The target is a dinitrogenase iron-molybdenum cofactor biosynthesis domain-containing protein: MRPTIVLLSPPQDHQRIAMRIQNAGIYTQGATSDRLDRGEYRFGVDTSEGVLRGFDKDELDEISHRFDGGFQAILLEYSGVRCIRGLLRAILQGASGLLDTNYGELVEYEEVLARFLREPLWDWRSTAAG

The starting antibody Fv is: VH: QVQLQESGPGLVKPSETLSLTCTVSGFFLSRAYIHWVRQAPGKGLEWLGVILDLGLPVYNTPFTSRLTISVDTSKNQFSLKLSSVTAADTAVYYCARGVFRIILHWGQGTLVTVSS VL: EIVLTQSPDFQSVTPKEKVTITCRASQSVGKSLHWYQQKPDQSPKLLIKHATILASGIPSRFSGSGSGTDFTLTINSLEAEDAATYYCQQSNRYPFTFGQGTKLEIK

Here is the predicted structure of the unmutated complex.
Amino acid sequence: MRPTIVLLSPPQDHQRIAMRIQNAGIYTQGATSDRLDRGEYRFGVDTSEGVLRGFDKDELDEISHRFDGGFQAILLEYSGVRCIRGLLRAILQGASGLLDTNYGELVEYEEVLARFLREPLWDWRSTAAG
Amino acid sequence: QVQLQESGPGLVKPSETLSLTCTVSGFFLSRAYIHWVRQAPGKGLEWLGVILDLGLPVYNTPFTSRLTISVDTSKNQFSLKLSSVTAADTAVYYCARGVFRIILHWGQGTLVTVSS
Amino acid sequence: EIVLTQSPDFQSVTPKEKVTITCRASQSVGKSLHWYQQKPDQSPKLLIKHATILASGIPSRFSGSGSGTDFTLTINSLEAEDAATYYCQQSNRYPFTFGQGTKLEIK
């Protein structure tokens, strides 16, 4: 089982990020999920409406308070934060939304990028990441 | 409907291990973030720790040597063990569900008294 | 660790008056500051999340403000059922921490 994150974005940013993901390497469409090969790393990609069904009512309520309008989700499956850090820097620049670390934190994209600069070893899977 | 219920012995002898169970329902366990918070009689709230997805605990600093927080997903149960207790550990112990970094749903609490 | 200091520790108040409780963080917590109400012999209840957002089911006489290090909980037109202890809590960094509490009593 590989770890996952969820990108939660307003519709315009969602489309922009989805396009950036497709252009970030060799992108292969699949029956249940897509695959992105970028350098030596492979990512699973799910842009379907089914991603939001992974959240319960209380989680969706919390997410919705962080947006003025609707939002859409992209699930990324990855091997480690070191490998996904480069992808996130490439796709999140200038976009609005929240990263669900799947380790109890929702982080704004701007703060995600700022943390990578401020804390080069930040890993949301670690207890030290706070 | 989210529910959390603490259970365990109300009396524990000094130097022994305090052991509590939190039984939960009404949310996805794969996204369960269970916090433990205690409150000594007449005192404020003290955060003890949280167990994150994949069973990774984070402890408040003073408790790192004595506290164990764990999960048994097959039983919908979270556990707290605090070793080498003293009278200072007498408190109401709460388990609570986090929704992201918001501690939202609280159990009713259970009083544990440490006394000879 | 981030220390939260509330003021006042205790206040005796008359119904219908405005009550202000402050919370000061030892370092910035951004908007990751939440307020809880605890009535005697009850579990804490979330009042305000993210410094300013009213939790579900909480009366509109409660409001929160602030960011960074200085935060305020306001009760406009206090009601008798608001007699309780109020805690601020930060979730910006582990360990999470609570303020020492502010007890409100009705005159």

The site combines an acidic stretch of the target (Asp56, Asp58, Glu59, Glu62), hydrophobic Phe55, Ile63 and Leu106, and a loop from Asn102 to Glu105. Heavy CDR1 and CDR3 supply most starting contacts, while the light chain meets target Glu62 and His65. Numbering is sequential along each chain. All structures and effects here come from computation, not experiment. Each mutant is compared with the parent, meaning the best design so far.

## Mutant 1

In the heavy Arg31Thr and Leu56Asn variant, predicted recognition of the target is poorer. Heavy Arg31 forms salt bridges with target Glu59 and Asp100, hydrogen-bonds to Asn102 and lies against Phe55, whereas the short threonine only grazes Glu59. Heavy Asn56 gives up contact with target Thr127, and heavy Arg101 loses its backbone hydrogen bond to target Gly104.

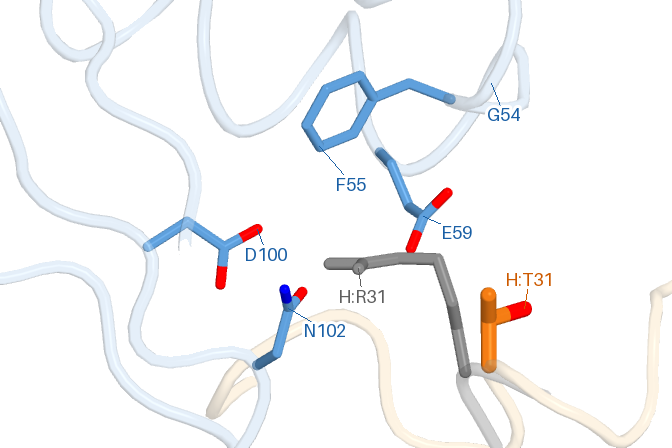
Heavy Arg31Thr, old side chain in gray and new in orange, with target Phe55, Glu59, Asp100 and Asn102 in blue. These views use one predicted model apiece and draw its polar contacts as dashes; the text counts only contacts that most of the models share.

## Mutant 2

Heavy Pro57His with Arg97Pro is predicted to hurt binding. Proline cannot replace the salt bridges from heavy Arg97 to target Asp56 and Asp58, and the antibody takes a different pose. Heavy position 57 makes only marginal contact either way.

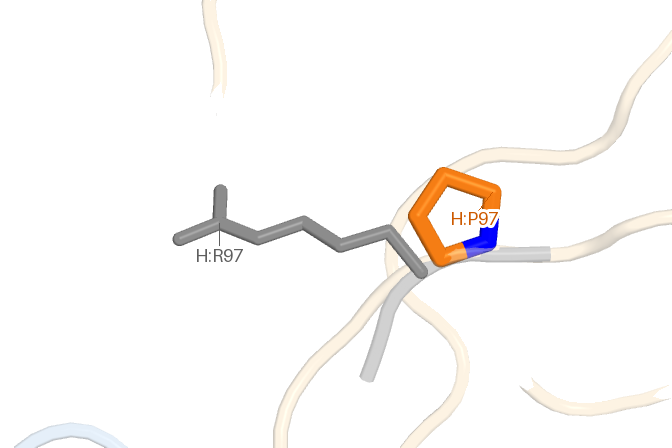
Heavy Arg97Pro, with the parent laid onto the new pose and no target residue near enough to draw.

## Mutant 3

The heavy Arg31Asn and Arg101Leu variant is modelled to engage the target less strongly than the parent. Heavy Asn31 hydrogen-bonds to the backbone of target Gly54, and heavy Leu101 rests on target Gly104. These neutral contacts apparently cannot repay the lost salt bridges to target Glu59, Asp100 and Glu105.

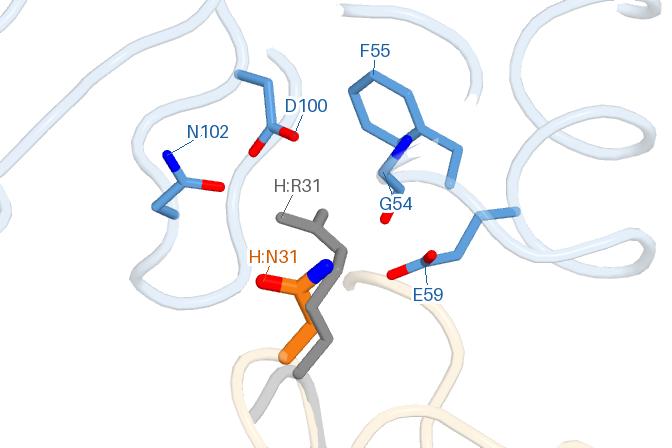
Heavy Arg31Asn with target Gly54, Glu59 and Asp100.

## Mutant 4

With heavy Arg101Gly and light His50Gly, predicted recognition is intact, and the parent stays. The glycines give up bonds to target Gly104, Glu105 and Glu62. New contacts may compensate: heavy Leu52 meets target Tyr103, heavy Ile102 meets target Glu62, and the light Asn92 backbone bonds to target Arg115.

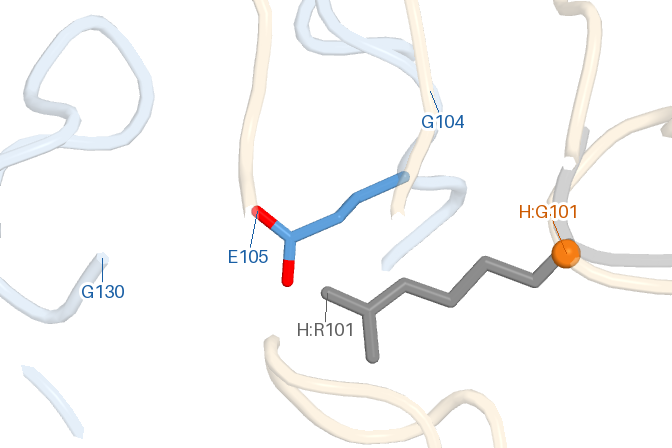
Heavy Arg101Gly with target Gly104, Glu105 and Gly130.

## Mutant 5

Evaluated alone, heavy Arg31Leu hurts predicted binding. Leucine only brushes target Gly54 and Glu59, keeping none of arginine's polar bonds. This single mutation suggests that the position needs a long, positive side chain to reach the target's carboxylates.

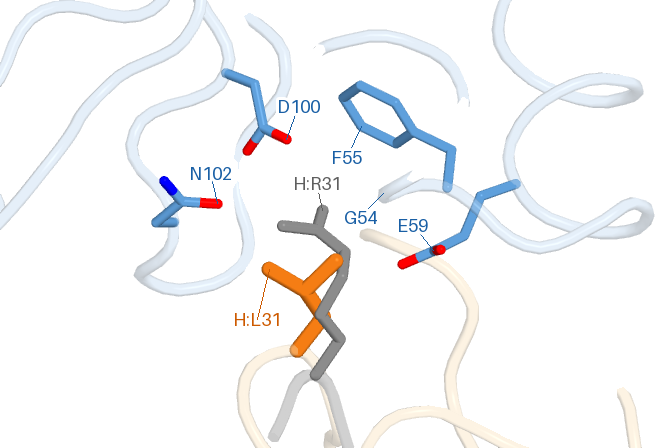
Heavy Arg31Leu with target Gly54, Glu59 and Asp100.

## Mutant 6

The heavy Arg31Lys and Tyr33Glu variant is predicted to engage the target more strongly and becomes the parent. Lysine keeps the salt bridges to target Glu59 and Asp100, and heavy Phe100 gains contact with target Asp100. However, glutamate gives up tyrosine's packing against target Tyr103 and Gly104. Contacts with target Thr127 and the heavy Arg101 backbone bond also go, so the contacts do not readily explain the gain.

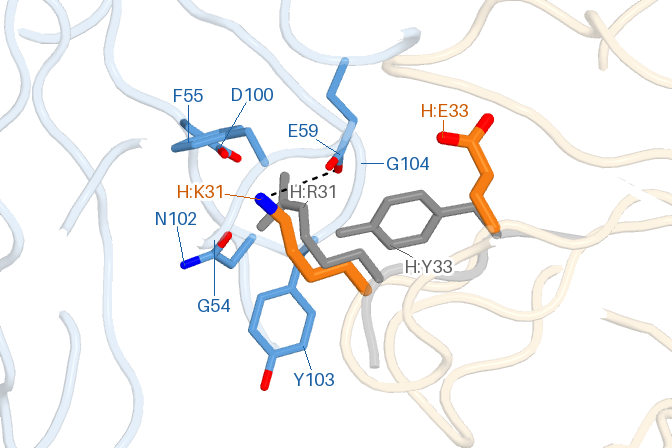
Heavy Arg31Lys and Tyr33Glu with target Glu59, Asp100, Tyr103 and Gly104.

## Mutant 7

In the heavy Phe27Asn variant, computed recognition is about the same, so the mutation is not kept. The ring only skims target Asp56, leaving little to lose when asparagine makes no steady contact. Heavy Lys31 picks up a hydrogen bond to target Asn102.

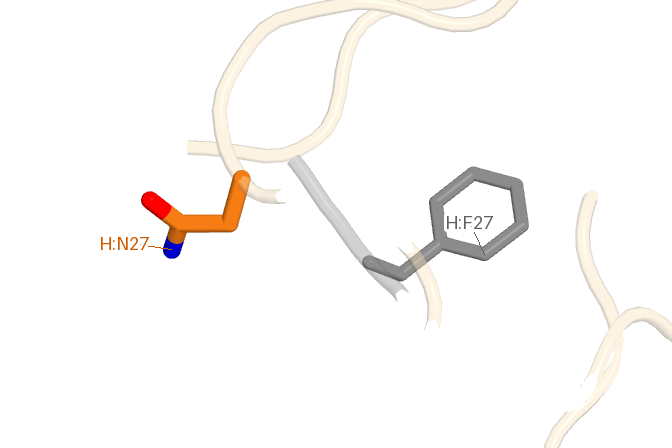
Heavy Phe27Asn, with the parent laid onto the new pose and no target residue within drawing range.

## Mutant 8

Heavy Phe100His with light Tyr94Arg hurts predicted binding badly. Heavy Phe100 nestles among target Phe55, Glu59, Glu62, Ile63, Asp100 and Leu106, but the smaller, more polar histidine retains only Leu106. That loss probably outweighs a new hydrogen bond from light Arg94 to the target Tyr103 backbone.

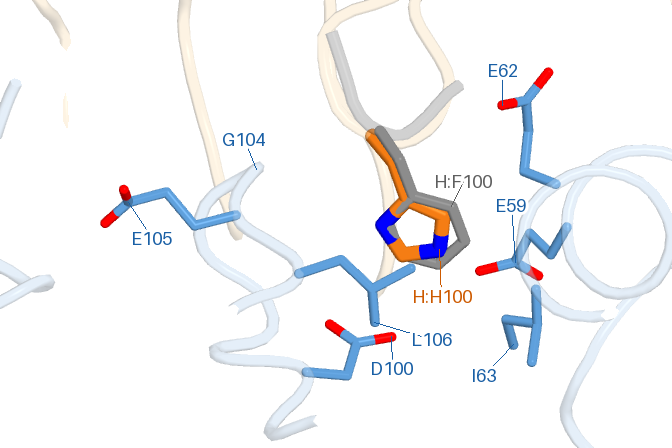
Heavy Phe100His with target Glu59, Glu62, Ile63 and Leu106.

## Mutant 9

The heavy Phe100Glu variant is expected to engage the target far less strongly than the parent. No reliable pose emerges, so the new contacts are unknown. A likely problem is replacing a well-packed ring with a negative charge beside target Glu59, Glu62 and Asp100.

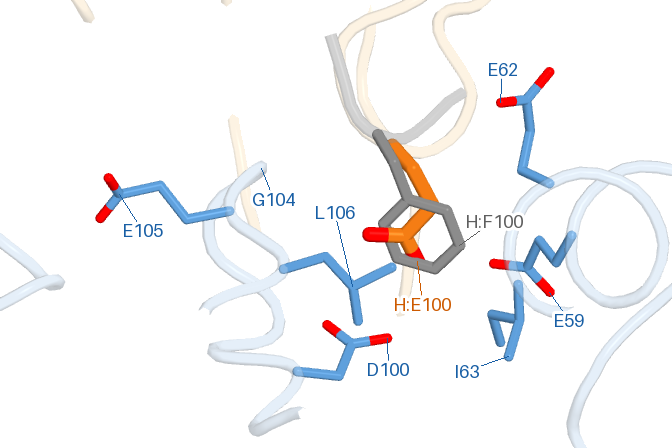
Heavy Phe100Glu with target Glu59, Glu62, Ile63 and Asp100.

## Mutant 10

With heavy Phe100Val and Arg101Leu, predicted recognition is far poorer, and the antibody's placement is uncertain. Heavy Arg101 only grazes target Gly104 and Glu105 in this parent, so the missing ring is the likelier cause. Valine is hydrophobic but may be too small to fill its space.

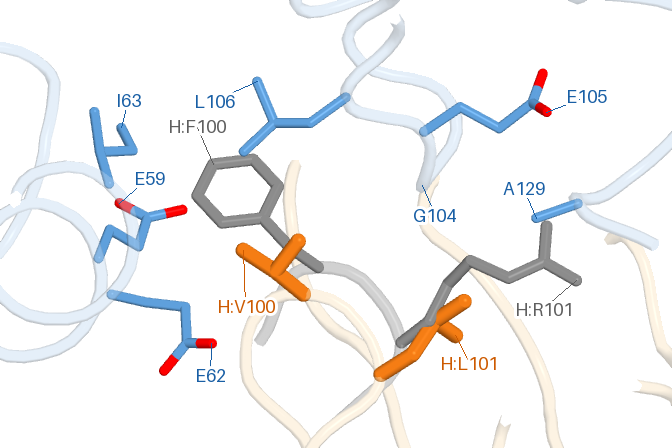
Heavy Phe100Val and Arg101Leu with target Ile63, Gly104, Glu105 and Leu106.

## Mutant 11

Light Arg93Ser neither helps nor hurts computed binding, and the parent stays. Arginine has no stable partner here, and serine's new contact with target Gly130, the last residue of that chain, seems to add little.

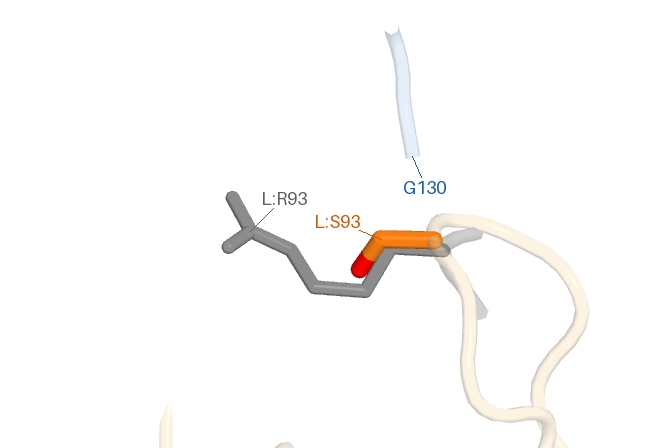
Light Arg93Ser with target Gly130.

## Mutant 12

The heavy Val99His and light Ile53His variant is modelled to engage the target much less strongly than the parent. Heavy Val99 sits against target Asp58 and Glu59, and light Ile53 against target His65. Polar rings may fit these spots poorly, but the mutant has no dependable pose, and either mutation could be responsible.

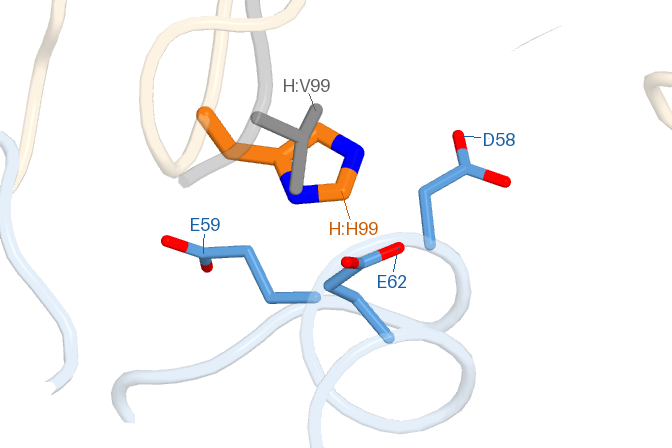
Heavy Val99His with target Asp58, Glu59 and Glu62.

## Mutant 13

In the heavy Arg97Tyr and Arg101His variant, predicted recognition is poorer. Tyrosine trades salt bridges with target Asp56 and Asp58 for a hydrogen bond to Asp56. Heavy His101 leans on target Gly104, and light His50 loses its bond to target Glu62. Together with mutant 2, this suggests that charge matters at heavy position 97, though neither isolates it.

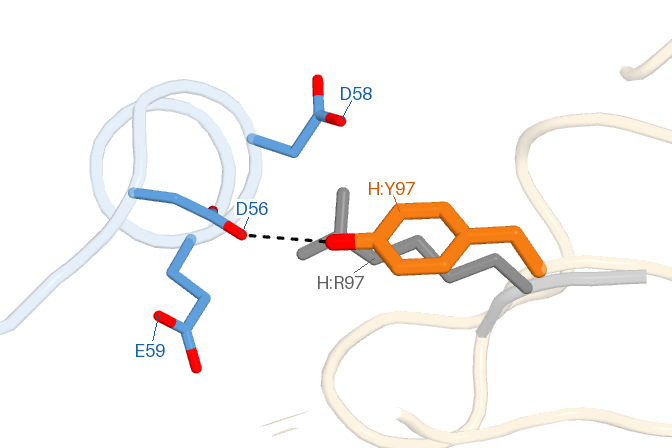
Heavy Arg97Tyr with target Asp56, Asp58 and Glu59.

## Mutant 14

Heavy Glu33Asp with light Tyr94Asn is computed to hurt binding. Either acid only brushes target Gly104, and light Asn94 skims target Ala129 and Gly130, where tyrosine has no steady contact. Heavy Lys31 even gains a bond to target Asn102, so the contacts leave this loss unexplained.

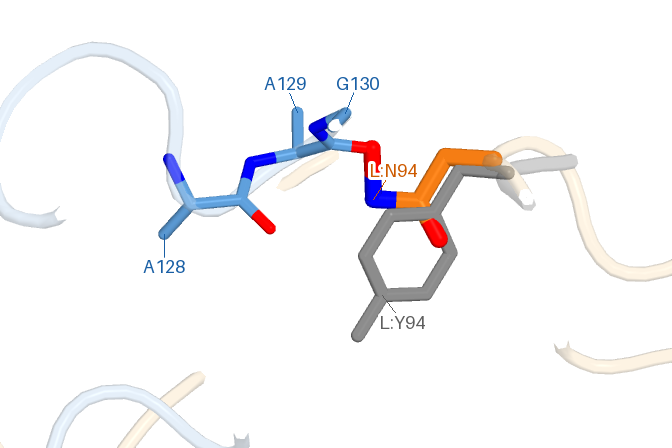
Light Tyr94Asn with target Ala128, Ala129 and Gly130.

## Mutant 15

The heavy Phe100Asn and light Tyr94Leu variant is predicted to engage the target far less strongly than the parent. Asparagine keeps several of the ring's neighbours and bonds to the target Glu59 backbone, but loses Phe55 and Asp100. Light Leu94 gains target Gly104 and Glu105. The pose shifts, however, costing heavy Arg97 its bridge to target Asp56 and heavy Leu104 its contact with target Asp58. The new contacts seem a poor substitute for aromatic packing.

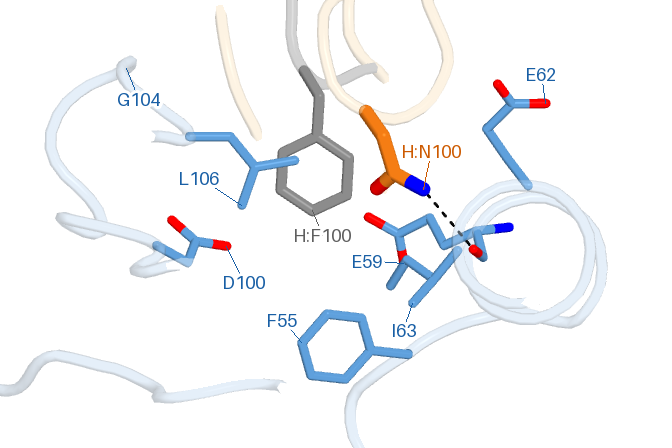
Heavy Phe100Asn with target Phe55, Glu59, Ile63 and Leu106.

## Mutant 16

With heavy Lys31Arg and Gly55Glu, predicted recognition is better, and both mutations carry forward. Arginine keeps the bridge to target Glu59 and loses the one to Asp100, while bonding to the Gly54 backbone and lying against Phe55 and Asn102. Heavy Glu55 hydrogen-bonds to target Tyr103, which glycine does not reach. Heavy Phe28, Leu52 and Asp53 gain contacts with target Phe55, Tyr103 and Asn102, respectively. Neither mutation can take sole credit.

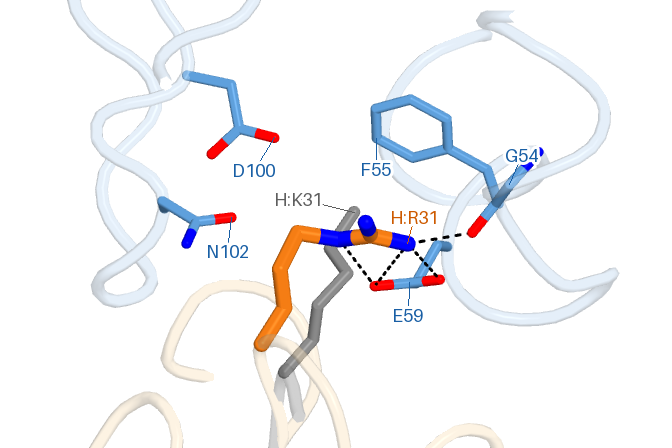
Heavy Lys31Arg with target Gly54, Phe55, Glu59 and Asn102.

## Mutant 17

Evaluated alone, heavy Asp53Asn helps predicted binding and is kept. Aspartate hydrogen-bonds to target Asn102 and rests on Tyr103, whereas asparagine lies against both and bonds to Tyr103. Heavy Arg31 regains its bond to target Asn102 and heavy Arg101 settles on target Glu105, although heavy Phe100 loses contact with target Gly104. A neutral amide that can donate hydrogen bonds plausibly suits this acidic neighbourhood better.

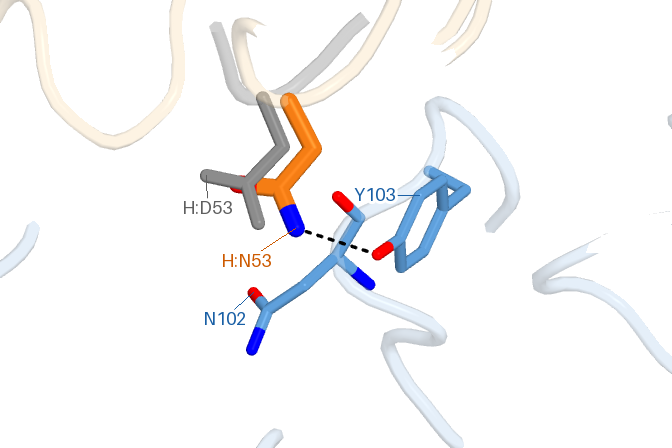
Heavy Asp53Asn with target Asn102 and Tyr103.

## What the predictions favor

Mutant 17 is the best design overall, with a confidently modelled interface and far better predicted binding than the start. It carries heavy Tyr33Glu, Asp53Asn and Gly55Glu, with heavy position 31 back at arginine.

Its sequence is: VH: QVQLQESGPGLVKPSETLSLTCTVSGFFLSRAEIHWVRQAPGKGLEWLGVILNLELPVYNTPFTSRLTISVDTSKNQFSLKLSSVTAADTAVYYCARGVFRIILHWGQGTLVTVSS VL: EIVLTQSPDFQSVTPKEKVTITCRASQSVGKSLHWYQQKPDQSPKLLIKHATILASGIPSRFSGSGSGTDFTLTINSLEAEDAATYYCQQSNRYPFTFGQGTKLEIK

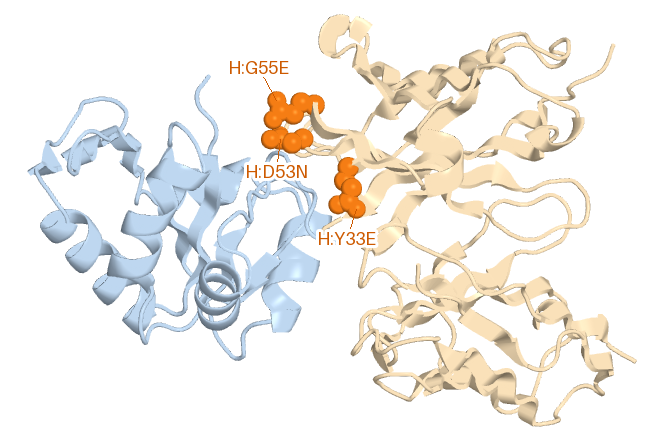
The final complex, with the target in pale blue, the antibody in pale orange and side chains that differ from the start as orange spheres.

Above all, the predictions favor a hydrophobic aromatic ring at heavy position 100, seated against target Ile63 and Leu106. Around it, they favor long, positive side chains facing the target's acids: arginine or lysine at heavy 31 for target Glu59, and probably arginine at heavy 97 for target Asp56 and Asp58. The target's Asn102 and Tyr103 suit hydrogen-bonding partners in heavy CDR2, most clearly Asn53. Heavy Glu33 and Glu55 appear in improvements only alongside other mutations.

Heavy 27 and light 93 look tolerant, as do heavy 101 and light 50 when changed to glycine together. The predictions argue against smaller, polar or acidic residues at heavy 100, neutral ones at heavy 31 or 97, and swapping both heavy Val99 and light Ile53 for histidine.